Editing a helical minibinder against a YraN family protein

The starting design was a 94-residue helical minibinder, modelled against a YraN family protein from Paracoccaceae.

Target: MSGLVSYLSGLSAEQSVTMHYEARGCRTECQRWRGRHGEIDLITRDGADLVFVEVKKSKDFLRAAERVTRAQVQRIQATIFEFLEAQPNGQLTPFRFDVALVNAKGEMQIIENALAY

Starting design: QQEFYFLLALALTPLIKKLRKNGDGKEKATKVTDEFKKNKEEGLGEEEAIKKIAKVLGISPEELSKMIETAEDVRDRFRFFFRRRRRRRRRRRR

Predicted complex (target, then binder):
Amino acid sequence: MSGLVSYLSGLSAEQSVTMHYEARGCRTECQRWRGRHGEIDLITRDGADLVFVEVKKSKDFLRAAERVTRAQVQRIQATIFEFLEAQPNGQLTPFRFDVALVNAKGEMQIIENALAY
Amino acid sequence: QQEFYFLLALALTPLIKKLRKNGDGKEKATKVTDEFKKNKEEGLGEEEAIKKIAKVLGISPEELSKMIETAEDVRDRFRFFFRRRRRRRRRRRR
Repeated sequence: MSGLVSYLSGLSAEQSVTMHYEARGCRTECQRWRGRHGEIDLITRDGADLVFVEVKKSKDFLRAAERVTRAQVQRIQATIFEFLEAQPNGQLTPFRFDVALVNAKGEMQIIENALAY
Repeated sequence: QQEFYFLLALALTPLIKKLRKNGDGKEKATKVTDEFKKNKEEGLGEEEAIKKIAKVLGISPEELSKMIETAEDVRDRFRFFFRRRRRRRRRRRR
């Protein structure tokens, strides 16, 4: 469904992912949030949880997933902590990190909670 | 030290969520959150931070250490995924 909508509307991968989370009832907190350590593609709320999303695009999902490096994970971790520090509950604010894989057809696959159980 | 505190946060997040859903657990969730902030700001080492957080939670330091190890193992499954990509890149760049 989201792939067809993205294809027909000409949305970017990031916009398509944002719409996907909103369709699931998540409330967009920020897009392309820039901190001192890096940038987060999408920050949204799924109920009480903050969801930090990295959007990876490629012609197939295997190649998109392979572009997430150790250095990027460390950068993302630092950037998440930086964002959380400003939250009322700080760095123990409930959160998860998702990787949204998007192919050229706008089809997407979400790897939810990639850094935790 | 930043790596440790991130893993500690990953380990504590499910427990904090559970505590906040229980009426009696909300105060403890606040206390753990406050202690975490203080420990990080003071730059406490791993052993001391674990002892203090475990005390607030009412669990042993050993149990909290195990939770942190579990969080690291789960995150490392994601890193194994990164390892496969790293091998492919090295072959292509030679």

Binder helix 1 lay across target F81, L92, P94 and F95, with a salt bridge from its K17 to target D49. Helix 2 touched the target's Q91 loop, and helix 4 covered a hydrophobic patch including target V68, V73 and F97. Every structure and outcome here is a model's prediction, plausible but never verified by experiment. Each variant was built on the best design up to that point, called the working design.

1. F78L changed a helix 4 phenylalanine that rested against target V68, V73, F97, V99 and A114. The predicted interface was worse than the starting design's, and the model could not place the binder reliably. Leucine is hydrophobic too, but probably too small to span a patch that broad.

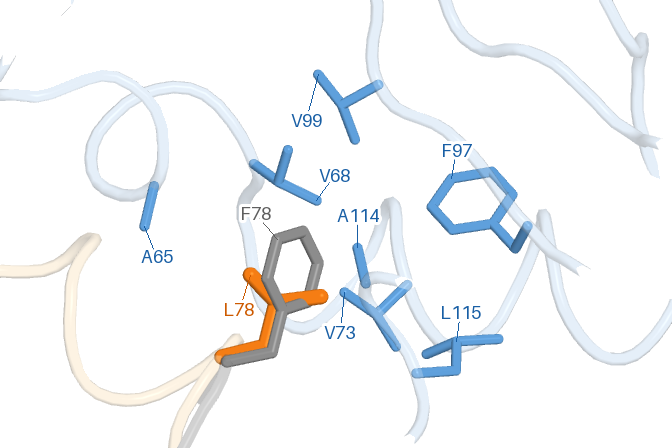
F78L beside target V68, V73, F97 and V99, with the old side chain gray, the new one orange and target residues blue. Each close-up shows one of several predicted models, with close polar atoms joined by dashes; some don't hold up in repeat predictions, and the text doesn't count them.

2. R20T replaced a helix 1 arginine that leaned on target N89. The modelled complex became less stable, with no dependable pose to inspect. A short threonine may have been unable to reach that polar loop.

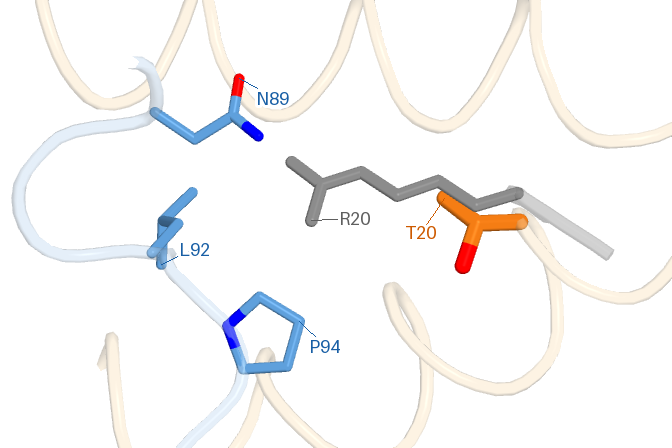
R20T with target N89, L92 and P94.

3. T13Q lengthened a helix 1 residue whose only partner was target P94. The predicted outcome was a large gain, and this became the working design. The binder shifted, and Q13 hydrogen-bonded to the backbone of target T93 and F95 while packing against P94 and F95. Binder K17 also gained a bond to the F95 backbone. Glutamine's longer reach and its amide, both donor and acceptor, probably suited the exposed backbone where this loop becomes a strand.

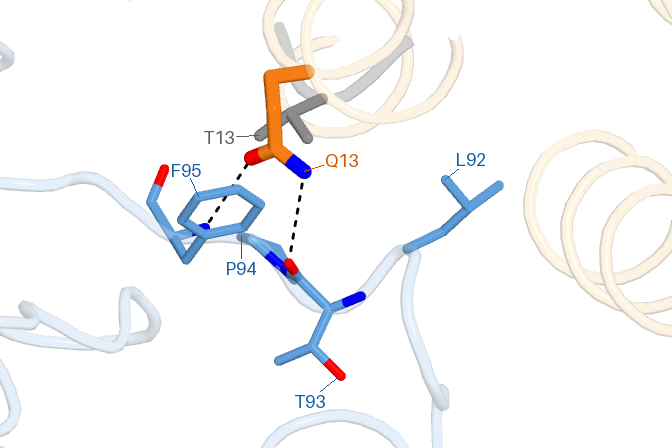
T13Q with target L92, T93, P94 and F95.

4. E3I altered a helix 1 glutamate that hydrogen-bonded to target Q77. The model said it weakened the interface. I3 found no lasting partner, and although helix 4 picked up some packing, giving up a polar contact for an idle hydrophobic side chain probably cost more.

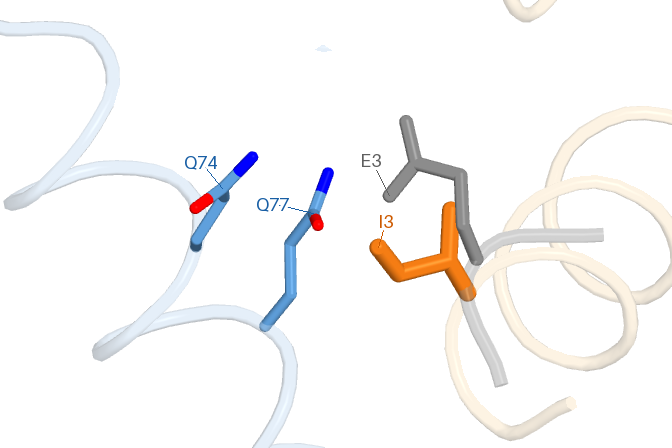
E3I with target Q74 and Q77.

5. L7Q changed a helix 1 leucine that had no consistent target contact. Compared with the working design, it produced looser predicted binding. Q7 only grazed target Q77, and the binder moved, losing the hydrogen bonds from its E3 to target Q77 and from its K17 to target F95. The leucine may have supported the binder's own fold.

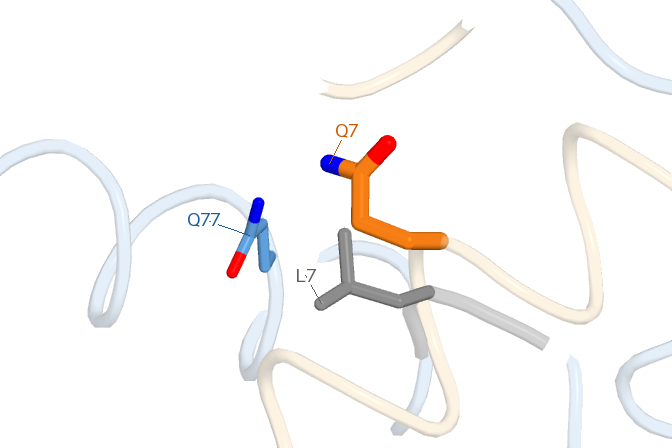
L7Q with target Q77.

6. F6L edited a helix 1 ring nestled among target Q77, I80, F81, F95 and L115. The modelled interface came out worse than the working design's. L6 kept only F81, the pose shifted, and binder L10 lost target F95. The full ring was probably needed to fill this site and seat the helix.

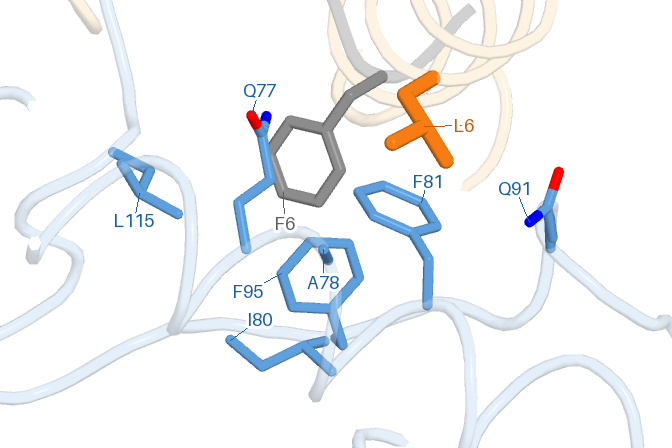
F6L with target Q77, I80, F81, F95 and L115.

7. I16T replaced a helix 1 isoleucine that just brushed target L92. Following the edit, the predicted complex was less stable. T16 brushed L92 as well, but binder K17 lost its bond to the target F95 backbone. A hydrophobic side chain here may have helped hold its neighbors in place.

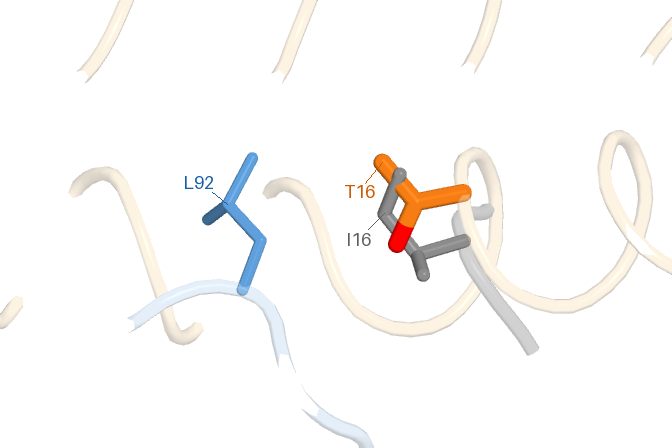
I16T with target L92.

8. R75K swapped a helix 4 arginine, hydrogen-bonded to target Q77, for another positive residue. The computed outcome was a large loss. K75 lay against target Y117 instead, and the shifted binder also lost the bonds from its Q13 to target T93 and its K17 to target F95. Charge alone was apparently not enough, perhaps because lysine lacks arginine's broad hydrogen-bonding head.

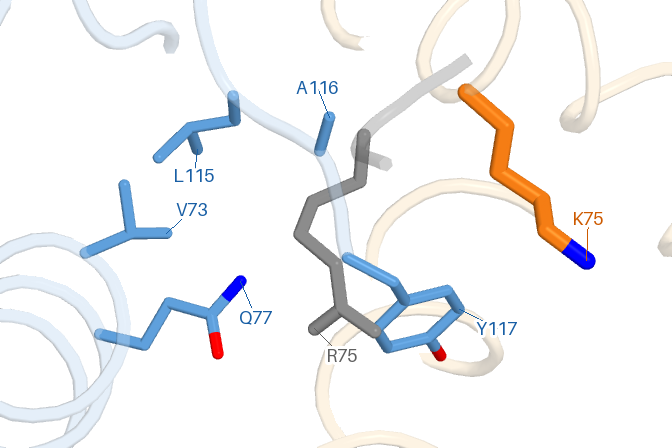
R75K with target V73, Q77, L115 and Y117.

9. F82I changed a helix 4 phenylalanine that touched target A65. The model said it left the interface about as strong, and the working design kept F82. I82 met target E66 instead, apparently trading one small peripheral contact for another.

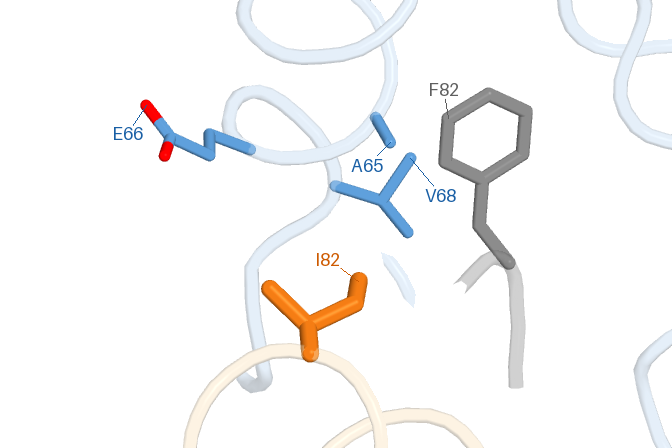
F82I with target A65, E66 and V68, the old binder laid onto the new pose.

10. R79W replaced a helix 4 arginine that made only glancing contact with target A65. It produced tighter predicted binding and joined T13Q in the working design. W79 settled against target V73, I76, F97 and L115, where its large ring probably buried hydrophobic surface that the charged arginine had left unused. Binder D76 also gained a salt bridge to target R70. Binder E3 lost its bond to target Q77, so that bond was evidently dispensable in this variant.

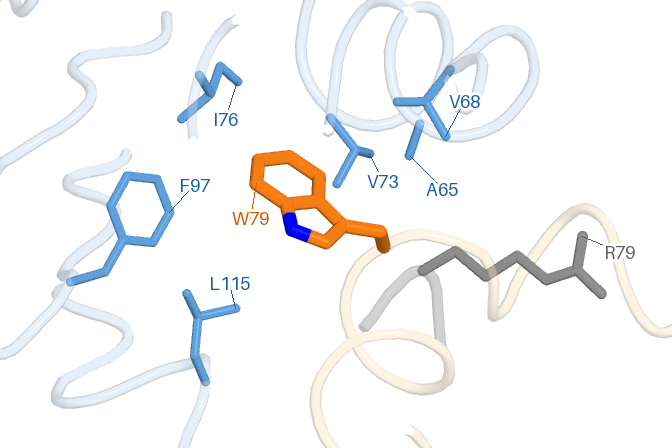
R79W with target V73, I76, F97 and L115.

11. A29L enlarged a helix 2 residue with no regular target partner. The predicted interface was about equal to the working design's, and the edit was not kept. L29 stayed off the target too. Binder R20 exchanged its hydrogen bond to target N89 for a salt bridge to target D49, perhaps an even trade.

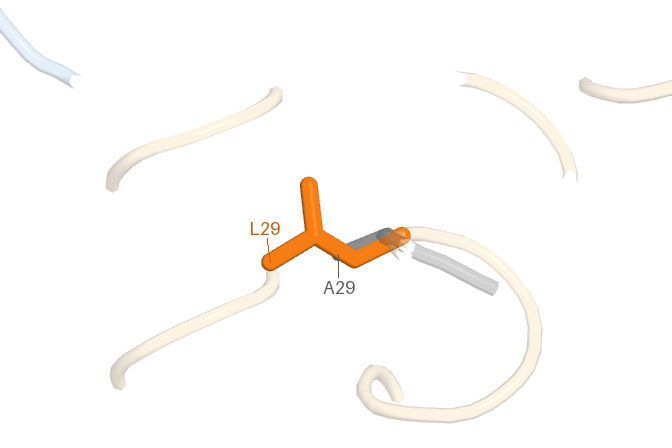
A29L, with no target residue close enough to draw.

12. R75V changed the helix 4 arginine that bonded to target Q77 while sitting near the like-charged target R70. The modelled complex was far less stable. V75 only skimmed target V73, Q77 and L115, and binder D76 lost its salt bridge to target R70. Lysine and valine both forfeited the Q77 bond, suggesting that arginine's reach and bonding outweighed any repulsion.

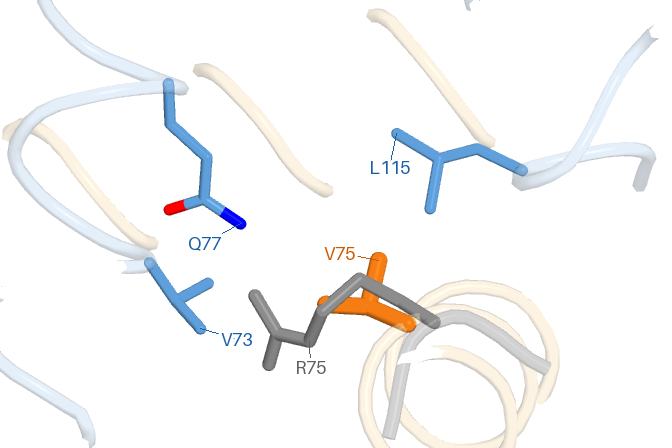
R75V with target V73, Q77 and L115.

13. F82M edited the helix 4 ring that by then touched both target L62 and A65. The predicted outcome was a loss. M82 kept only A65, and binder V74 and F78 both came off target L115. Since isoleucine had been tolerated in an earlier working design, aromaticity alone was an unlikely explanation, and methionine's flexibility may have mattered.

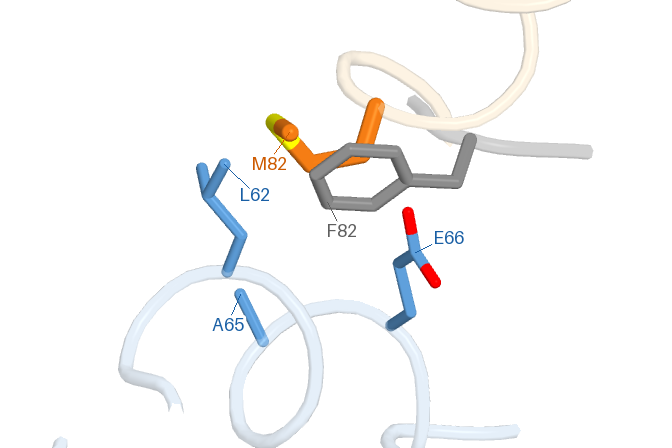
F82M with target L62, A65 and E66.

14. Q13A trimmed the helix 1 glutamine that bonded to the backbone of target T93 and F95. The model said it greatly weakened the interface. A13 made no sustained contact, and binder K17 lost its backbone bond too. Both threonine and alanine fared far worse than glutamine, supporting the idea that this position needed a long polar side chain.

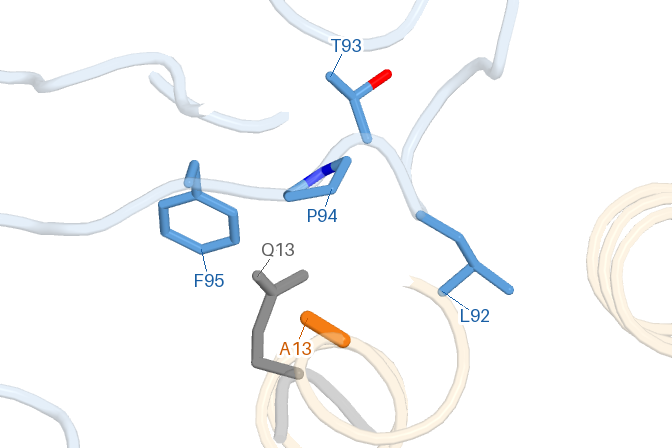
Q13A with target T93, P94 and F95.

15. I16E put a negative charge on helix 1, where isoleucine had lightly touched target L92 and P94. It produced much looser predicted binding, and no trustworthy pose emerged. Both polar replacements here had lost ground, and burying a charge near those nonpolar target residues was plausibly the costlier change.

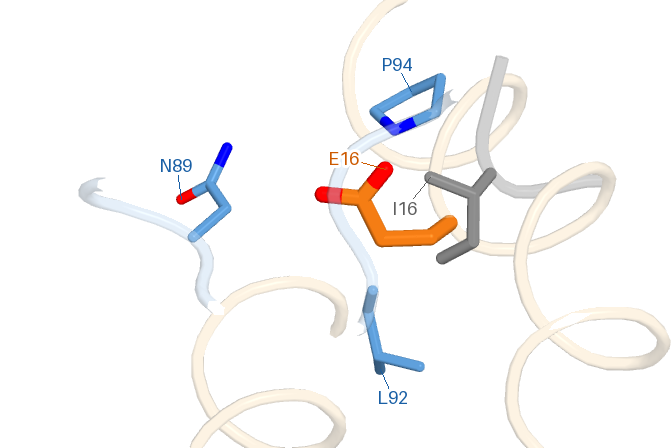
I16E with target N89, L92 and P94.

16. R86Y replaced a helix 4 arginine at the fringe of target E66. The modelled interface was about level with the working design's, so R86 stayed. Y86 lay against target L62, but binder F82 left L62 and A65 for target I111. Contacts seemed to be rearranged with little net benefit.

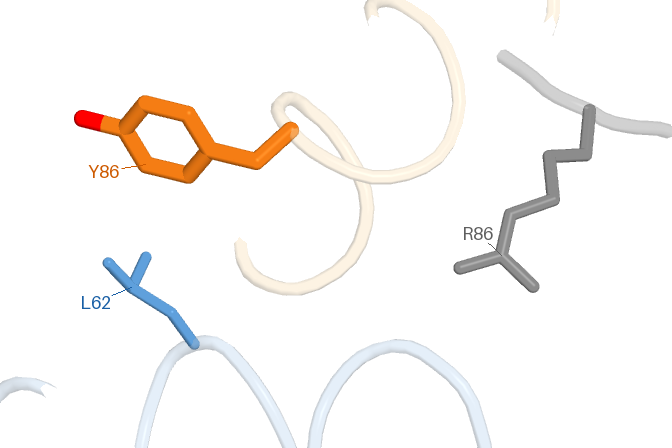
R86Y with target L62, the old binder laid onto the new pose.

The best design overall carried T13Q and R79W. It was predicted to bind far better than the start, and the model was confident in its interface.

Final design: QQEFYFLLALALQPLIKKLRKNGDGKEKATKVTDEFKKNKEEGLGEEEAIKKIAKVLGISPEELSKMIETAEDVRDRFWFFFRRRRRRRRRRRR

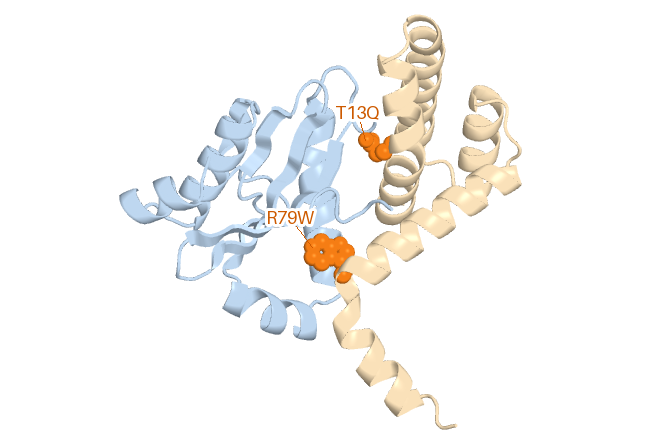
The final complex, target pale blue and binder pale orange, with side chains that differ from the start as orange spheres.

For this target, the predictions favored large aromatic side chains on two hydrophobic areas. Binder F6 filled the site around target I80, F81 and F95, while binder F78 and W79 together covered target V73, I76, F97, V99 and L115.

They also favored long polar side chains in specific places: binder Q13 bonding to the backbone of target T93 and F95, R75 bonding to target Q77, and R20 reaching the target's N89 loop. Binder K17 paired with target D49, though it was never edited. Binder L7 and I16 did better left hydrophobic despite little direct contact, and E3 did better than isoleucine. Positions 29 and 86 tolerated the edits tried without gaining, while 82 accepted isoleucine but not methionine.

The predictions argued against shrinking the rings at binder 6 and 78, shortening 13 or 20, putting polar or charged groups at 16, and treating lysine as a stand-in for R75.